Mutating a minibinder against a CASTOR ACT domain protein

The target is a CASTOR ACT domain-containing protein from an unclassified Erythrobacter.

Target sequence: MLTGLDPEMSSRAWCFHVLDEDGLIPQTAFAVIREAEGTCAILPAEVAPSSAPRFAKITLRVQSDLGGVGLTSAVSNTLAMSGIACNVIAALNHDHLLVPWDHRERAFKLLEKLSLDARR

Starting binder sequence: GETADVILTKTGDRTYEAHLTDADGETLTGESKAPKKSDLAITEFVDDDGNISYLALEAKIDKKGNLVVSKAVVMKADASDDEPPIPVNLTIQ

Predicted starting complex, target first:
Amino acid sequence: MLTGLDPEMSSRAWCFHVLDEDGLIPQTAFAVIREAEGTCAILPAEVAPSSAPRFAKITLRVQSDLGGVGLTSAVSNTLAMSGIACNVIAALNHDHLLVPWDHRERAFKLLEKLSLDARR
Amino acid sequence: GETADVILTKTGDRTYEAHLTDADGETLTGESKAPKKSDLAITEFVDDDGNISYLALEAKIDKKGNLVVSKAVVMKADASDDEPPIPVNLTIQ
Repeated sequence: MLTGLDPEMSSRAWCFHVLDEDGLIPQTAFAVIREAEGTCAILPAEVAPSSAPRFAKITLRVQSDLGGVGLTSAVSNTLAMSGIACNVIAALNHDHLLVPWDHRERAFKLLEKLSLDARR
Repeated sequence: GETADVILTKTGDRTYEAHLTDADGETLTGESKAPKKSDLAITEFVDDDGNISYLALEAKIDKKGNLVVSKAVVMKADASDDEPPIPVNLTIQ
């Protein structure tokens, strides 16, 4: 039996930004990835540089399945077919999508439709 | 409206002592570092109750070694998604 995606959109805008390797990582960071170029953090847009591109964060409230197949592909393909970039953060309990801020409403509607179709 | 006063006092090549005074007059001290690769410096302040606030500076070092700040805000660690950042009156000395 398929479960819907149950998408939920954060009201906050988010930014990807590099922090210095010896820099403080604030508790308000949604995600932190250590790369060779520095520590990449997904930060509230309010604390990021003014010119940084902004993203909406959409959480798929279904329980994450790190060993599963097909969900990430279906989500990414659905958004890609409408020209919307999709940055997936797969976490233990949920997958989280970072999409361009200006496309957030259209992305959310597409995910709601995909969620309803998955329930059938 | 509500503002925070921040004084940065240079203590070394890239280091500053930061003094945060909130609207209630409470003063907290933290260490701030000028950014290296990033244009963002974040300083943590912890009050006596363990509440955390962050000073975020968009900044760079100019040719003369001076810290040039283009944006300064304070955000509480427990701020809700709808809570705006606190504006900052910044003094660098």

Every structure and binding outcome here is computed, reflecting a model's view of the interface rather than a measurement.

Trial 1. Problem: What happens on mutating the binder's loop residue lysine 37 to arginine? Solution: The mutation is predicted to be neutral, so the starting design remains the parent sequence. Arg37 keeps the backbone hydrogen bond to target Asp20, which needs no particular side chain. The lysine's bond to the backbone of target Glu37 disappears, apparently at little cost.

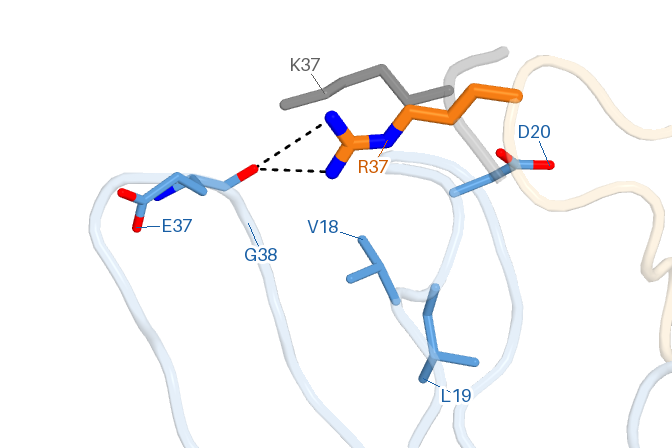
Lysine 37 to arginine near target Val18, Leu19, Asp20 and Glu37, with the old side chain gray, the new one orange and target residues blue. Here and below, any dashes link polar atoms that lie close in one sampled model; some don't hold up in repeat predictions, and the text doesn't count them.

Trial 2. Problem: In the same binder loop, what is the effect of changing aspartate 39 to tryptophan? Solution: Predicted binding is weaker, and the mutation is dropped. Asp39 hydrogen-bonds to target His17, whereas Trp39 finds no steady contact. Binder Lys36 and Lys37 also lose their backbone bonds to target Asp20, and binder Arg14 its salt bridge to target Asp22. The bulky ring may unsettle the loop.

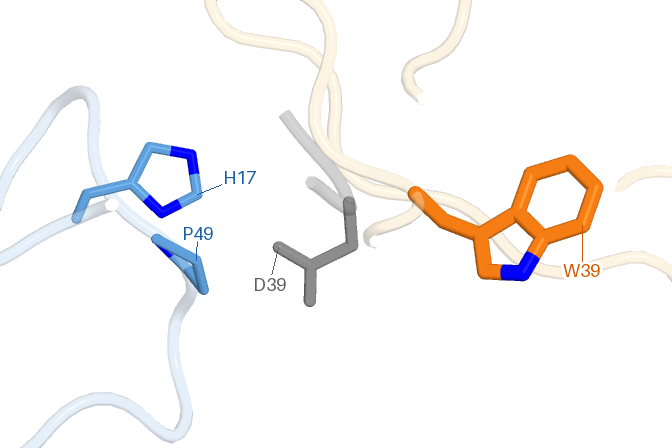
Aspartate 39 to tryptophan, shown with target His17 and Pro49.

Trial 3. Problem: How does the binder respond to mutating valine 73 to tyrosine in its sixth strand? Solution: Predicted affinity falls, and valine stays. Tyr73 rests against target Glu46, which valine only grazes, but binder Lys71 loses its hydrogen bond to that glutamate's backbone. The ring may gain its contact at the expense of a more useful one.

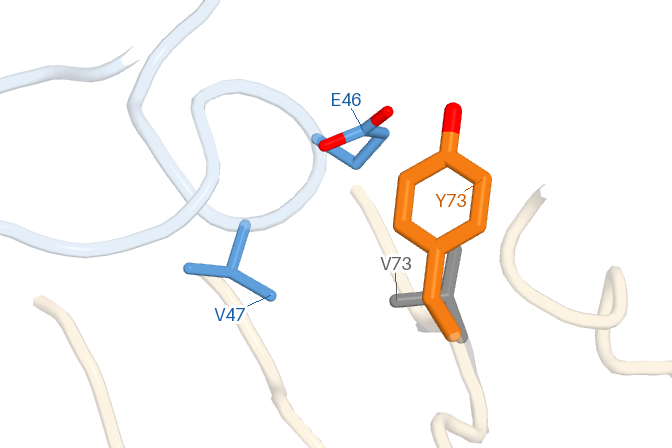
Valine 73 to tyrosine beside target Glu46 and Val47.

Trial 4. Problem: What follows from changing leucine 40 to isoleucine in the binder's fourth strand? Solution: Predicted binding is about the same, and leucine is retained. Leu40 lies against target His17, while Ile40 also reaches target Val47, Ala48 and Pro49. The two hydrophobic isomers seem to serve equally well, despite the wider contact.

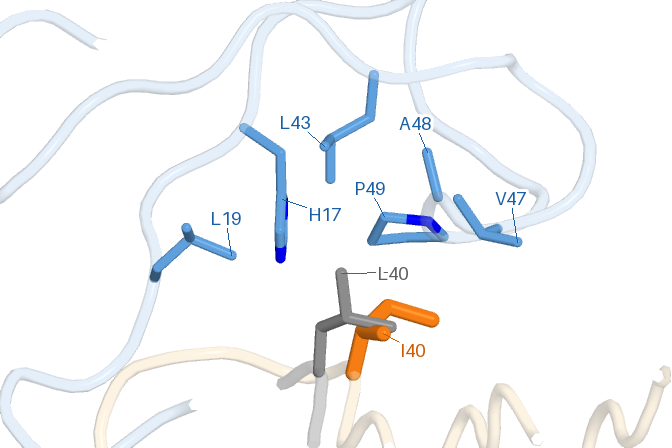
Leucine 40 to isoleucine among target His17, Val47, Ala48 and Pro49.

Trial 5. Problem: Does mutating glutamate 44 to glutamine, further along that strand, matter? Solution: The change is predicted to be neutral and is not kept. Both side chains lean on target Leu24. That contact probably relies on their shared length and shape, with the charge contributing little.

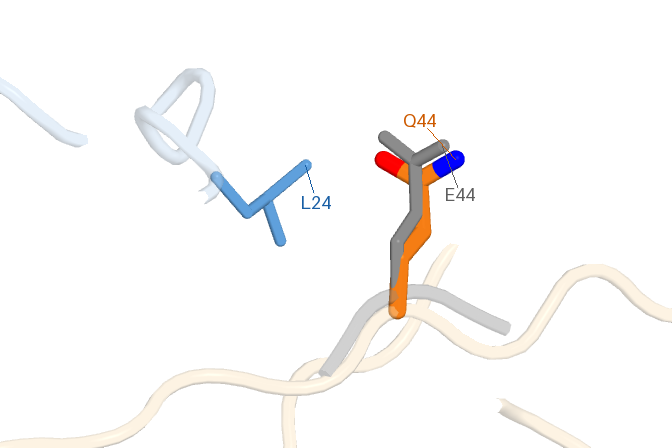
Glutamate 44 to glutamine next to target Leu24.

Trial 6. Problem: What comes of shortening the binder's loop residue glutamate 83 to aspartate? Solution: Predicted affinity holds level, leaving the parent sequence unchanged. Glu83 has no lasting target contact, and Asp83 only brushes target Arg12. With the charge preserved and no salt bridge formed, little changes at the interface.

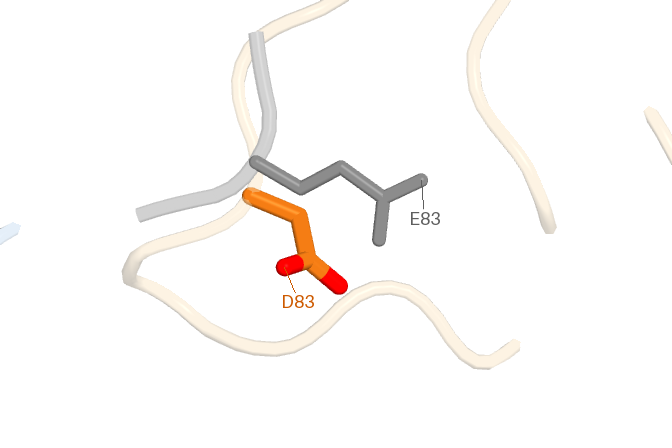
Glutamate 83 to aspartate, with no target residue near enough to draw.

Trial 7. Problem: Back in the fourth strand, how does leucine 40 to arginine fare? Solution: It is predicted to be strongly deleterious and is discarded. Arg40 leaves target His17 to lie against target Val47, Ala48 and Pro49, hydrogen-bonding to the backbone of the first two. Binder Lys71 loses its bond to the backbone of target Glu46. The new bonds probably fail to repay the cost of drawing a charged group out of water onto a largely nonpolar patch.

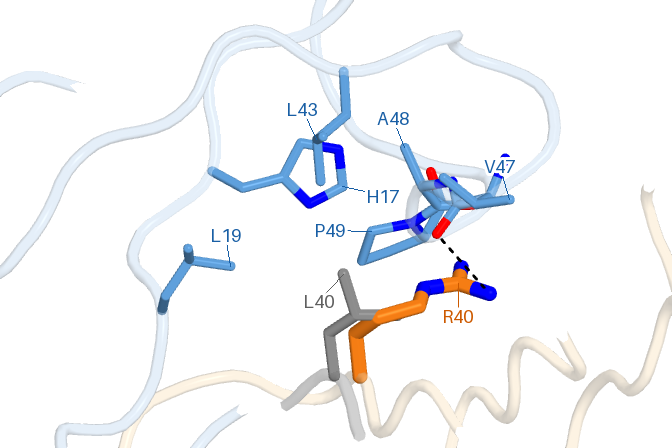
Leucine 40 to arginine, drawn with target His17, Val47, Ala48 and Pro49.

Trial 8. Problem: What is the result of mutating the binder's loop residue alanine 79 to glutamate? Solution: Predicted binding hardly moves, so alanine stays. Either residue makes only glancing contact with target Arg12. An acid could in principle pair with that arginine, but no salt bridge forms in the model.

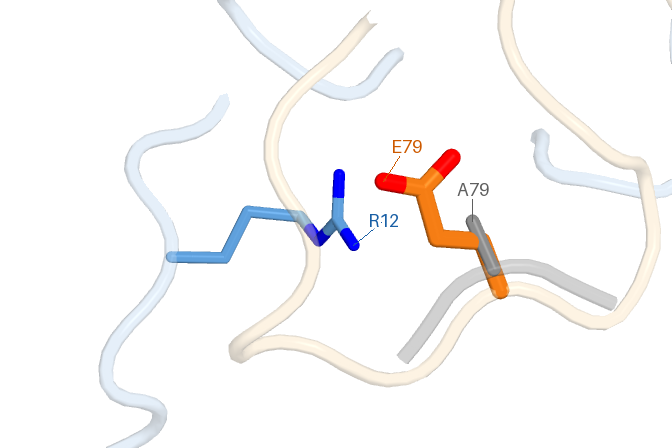
Alanine 79 to glutamate near target Arg12.

Trial 9. Problem: In the binder's sixth strand, what does lysine 71 to tyrosine do? Solution: The mutation is predicted to be deleterious and is set aside. Lys71 hydrogen-bonds to the backbone of target Glu46 and Ala48, but Tyr71 keeps only the Glu46 bond. Binder Glu58 also loses its bond to the backbone of target Ser50. A flexible chain ending in an amine seems better able to bridge backbone carbonyls than a rigid ring with one hydroxyl.

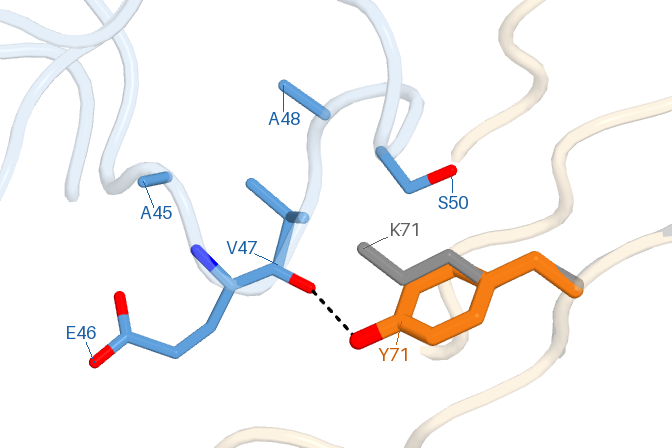
Lysine 71 to tyrosine alongside target Ala45, Glu46, Ala48 and Ser50.

Trial 10. Problem: What about isoleucine 7 to valine in the binder's first strand? Solution: The predicted effect is neutral, and isoleucine remains. Neither residue makes steady contact with the target. Both are branched hydrophobic residues that suit a strand, so the fold is probably undisturbed.

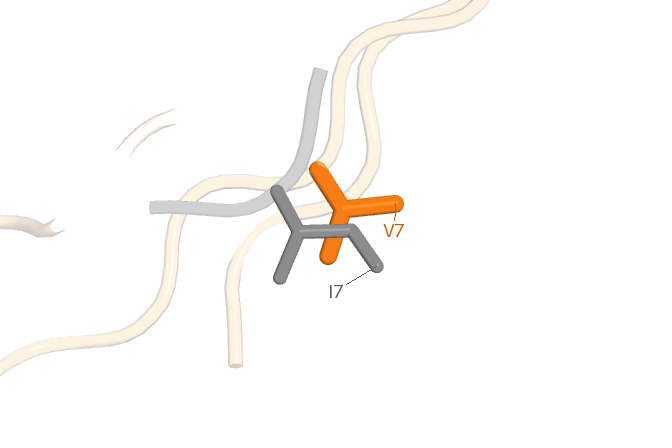
Isoleucine 7 to valine, with no target residue within drawing range.

Trial 11. Problem: How does mutating the binder's loop residue proline 85 to alanine affect the design? Solution: Predicted affinity rises, and this variant becomes the parent sequence. Ala85 sits against target Glu46 just as proline does, so the local contact does not explain the gain. Elsewhere, binder Lys36 forms a salt bridge with target Asp22, binder Lys71 bonds to the backbone of target Ala45, and binder Met75 meets target Thr28. Removing proline's ring may let the binder settle more comfortably.

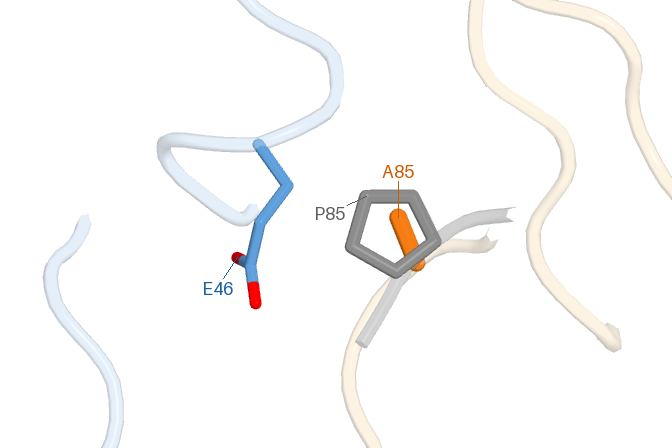
Proline 85 to alanine beside target Glu46.

Trial 12. Problem: With Ala85 in place, what is the effect of lysine 33 to glutamate in the binder's third strand? Solution: Predicted binding is essentially unchanged, and lysine is kept. Lys33 is only in marginal contact with target Asp22, and Glu33 puts a like charge close to it. Water may screen the expected repulsion at this edge of the interface.

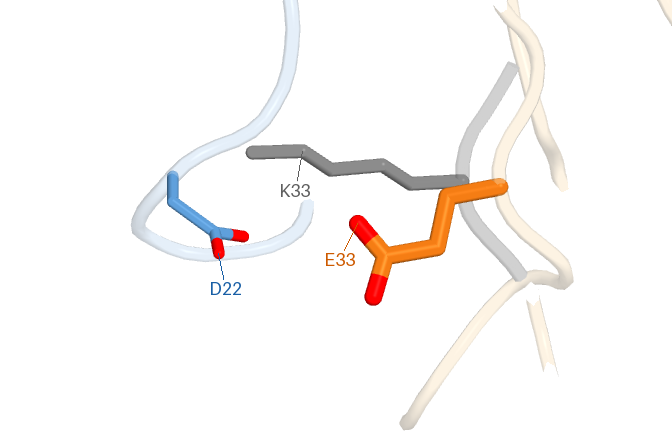
Lysine 33 to glutamate near target Asp22.

Trial 13. Problem: What happens on changing the binder's loop residue aspartate 81 to glycine? Solution: This is predicted to be neutral and is not carried forward. Asp81 hydrogen-bonds to target Ser10 and Ser11 and forms a salt bridge with target Arg12, whereas glycine only skims the surface. The contacts do not readily explain this tolerance, though a new backbone bond from binder Ala79 to target Arg12 may partly compensate.

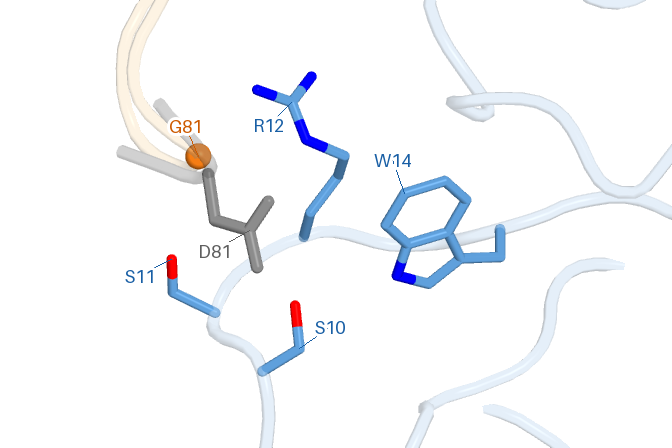
Aspartate 81 to glycine, shown with target Ser10, Ser11, Arg12 and Trp14.

Trial 14. Problem: In the binder's fifth strand, what follows from tyrosine 54 to phenylalanine? Solution: Predicted affinity is about the same, so tyrosine stays. Tyr54 covers target Leu24, Pro26 and Gln27 and hydrogen-bonds to the Gln27 backbone. Phe54 lacks that bond, keeps Pro26 and picks up target Thr28 and Val47. The hydroxyl appears dispensable while an aromatic ring covers this patch.

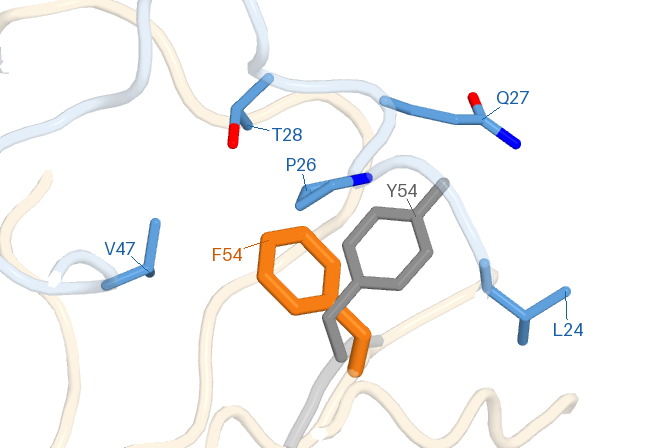
Tyrosine 54 to phenylalanine among target Leu24, Pro26, Gln27, Thr28 and Val47.

Trial 15. Problem: On the same strand, how does alanine 56 to glutamate fare? Solution: Predicted binding is weaker, and the mutation is rejected. Glu56 touches target Val47, as alanine does, but its carboxylate gains no partner on the target. An unpaired charge beside a hydrophobic residue is probably costly. Binder Lys36 also loses its salt bridge to target Asp22, and binder Ser38 a hydrogen bond to target Asp20.

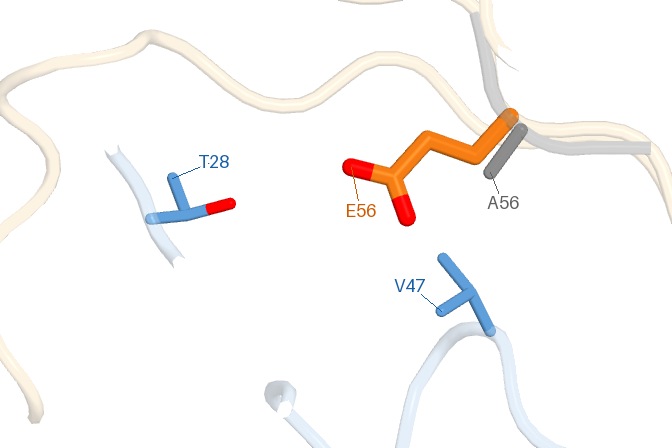
Alanine 56 to glutamate next to target Thr28 and Val47.

Trial 16. Problem: What does alanine 56 to tyrosine do at that position? Solution: The mutation is predicted to be beneficial and joins Ala85 in the parent sequence. Tyr56 keeps the contact with target Val47, extends to target Pro26 and hydrogen-bonds to target Thr28. The ring seems to fill nonpolar space that alanine leaves open, while its hydroxyl finds a partner. Binder Ser38 also trades a bond to target Asp20 for bonds to target His17 and the Val18 backbone.

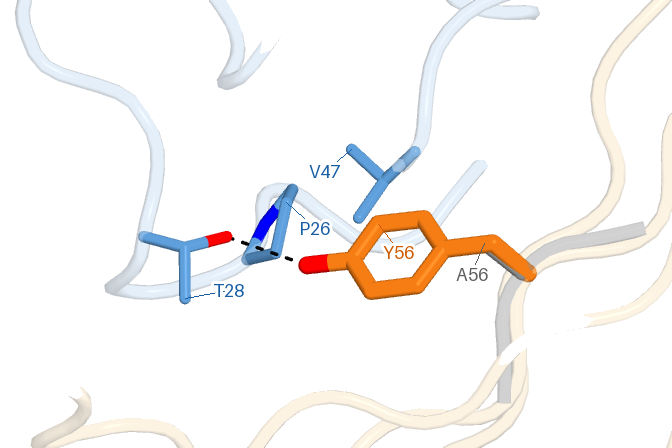
Alanine 56 to tyrosine with target Pro26, Thr28 and Val47.

Trial 17. Problem: With Tyr56 and Ala85 present, what is the result of leucine 40 to asparagine in the binder's fourth strand? Solution: Predicted affinity falls, and leucine stays. Asn40 keeps the contact with target His17, adds a hydrogen bond to it and touches target Pro49. However, binder Ser38 loses its bonds to target His17 and the Val18 backbone, regaining one to target Asp20. Together with the isoleucine and arginine trials, this suggests that position 40 prefers a hydrophobic side chain to extra hydrogen bonds.

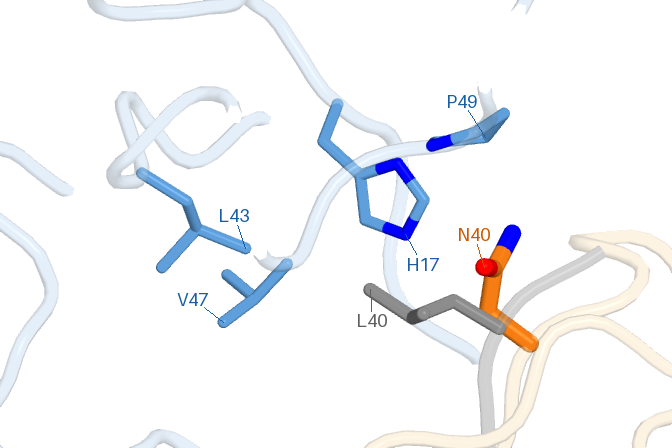
Leucine 40 to asparagine among target His17, Leu43, Val47 and Pro49.

The best design carries proline 85 to alanine and alanine 56 to tyrosine. Its predicted binding is much stronger than that of the starting design, and its interface is modelled with confidence.

Final binder sequence: GETADVILTKTGDRTYEAHLTDADGETLTGESKAPKKSDLAITEFVDDDGNISYLYLEAKIDKKGNLVVSKAVVMKADASDDEPAIPVNLTIQ

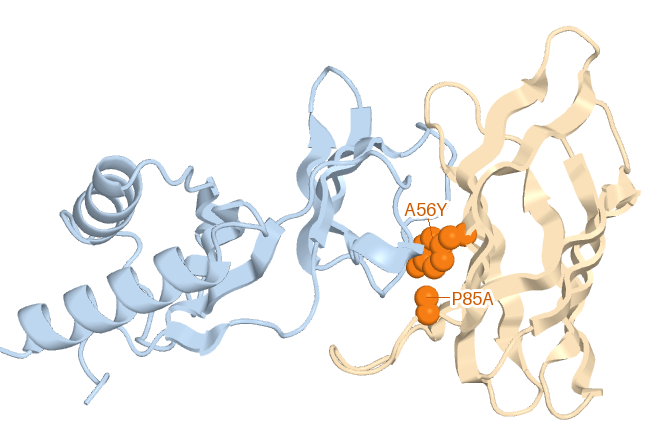
The whole final complex, with the target pale blue, the binder pale orange and the side chains that differ from the start as orange spheres.

The predictions favor a binder that covers the nonpolar surface around target Leu24, Pro26 and Val47. Binder Ile42, Tyr54, Tyr56, Val73 and Met75 do this in the final design. Position 54 accepts either aromatic residue tried, and position 56 does best with tyrosine, which also bonds to target Thr28. Against target His17, binder position 40 is best served by leucine or isoleucine.

Around this patch, the predictions favor keeping the hydrogen bonds from binder Lys71 and Glu58 to the target backbone at Glu46, Ala48 and Ser50, and from the binder loop of Lys36 to Ser38 to target Asp20. Alanine is preferred to proline at binder position 85, beside target Glu46. The tested changes at binder positions 7, 33, 37, 44, 79, 81 and 83 make little predicted difference.

The mutations to avoid are those that put charged or polar side chains at binder position 40, an acid at 56, or bulky rings at 39, 71 and 73, where they appear to disturb the hydrogen bonds around the patch.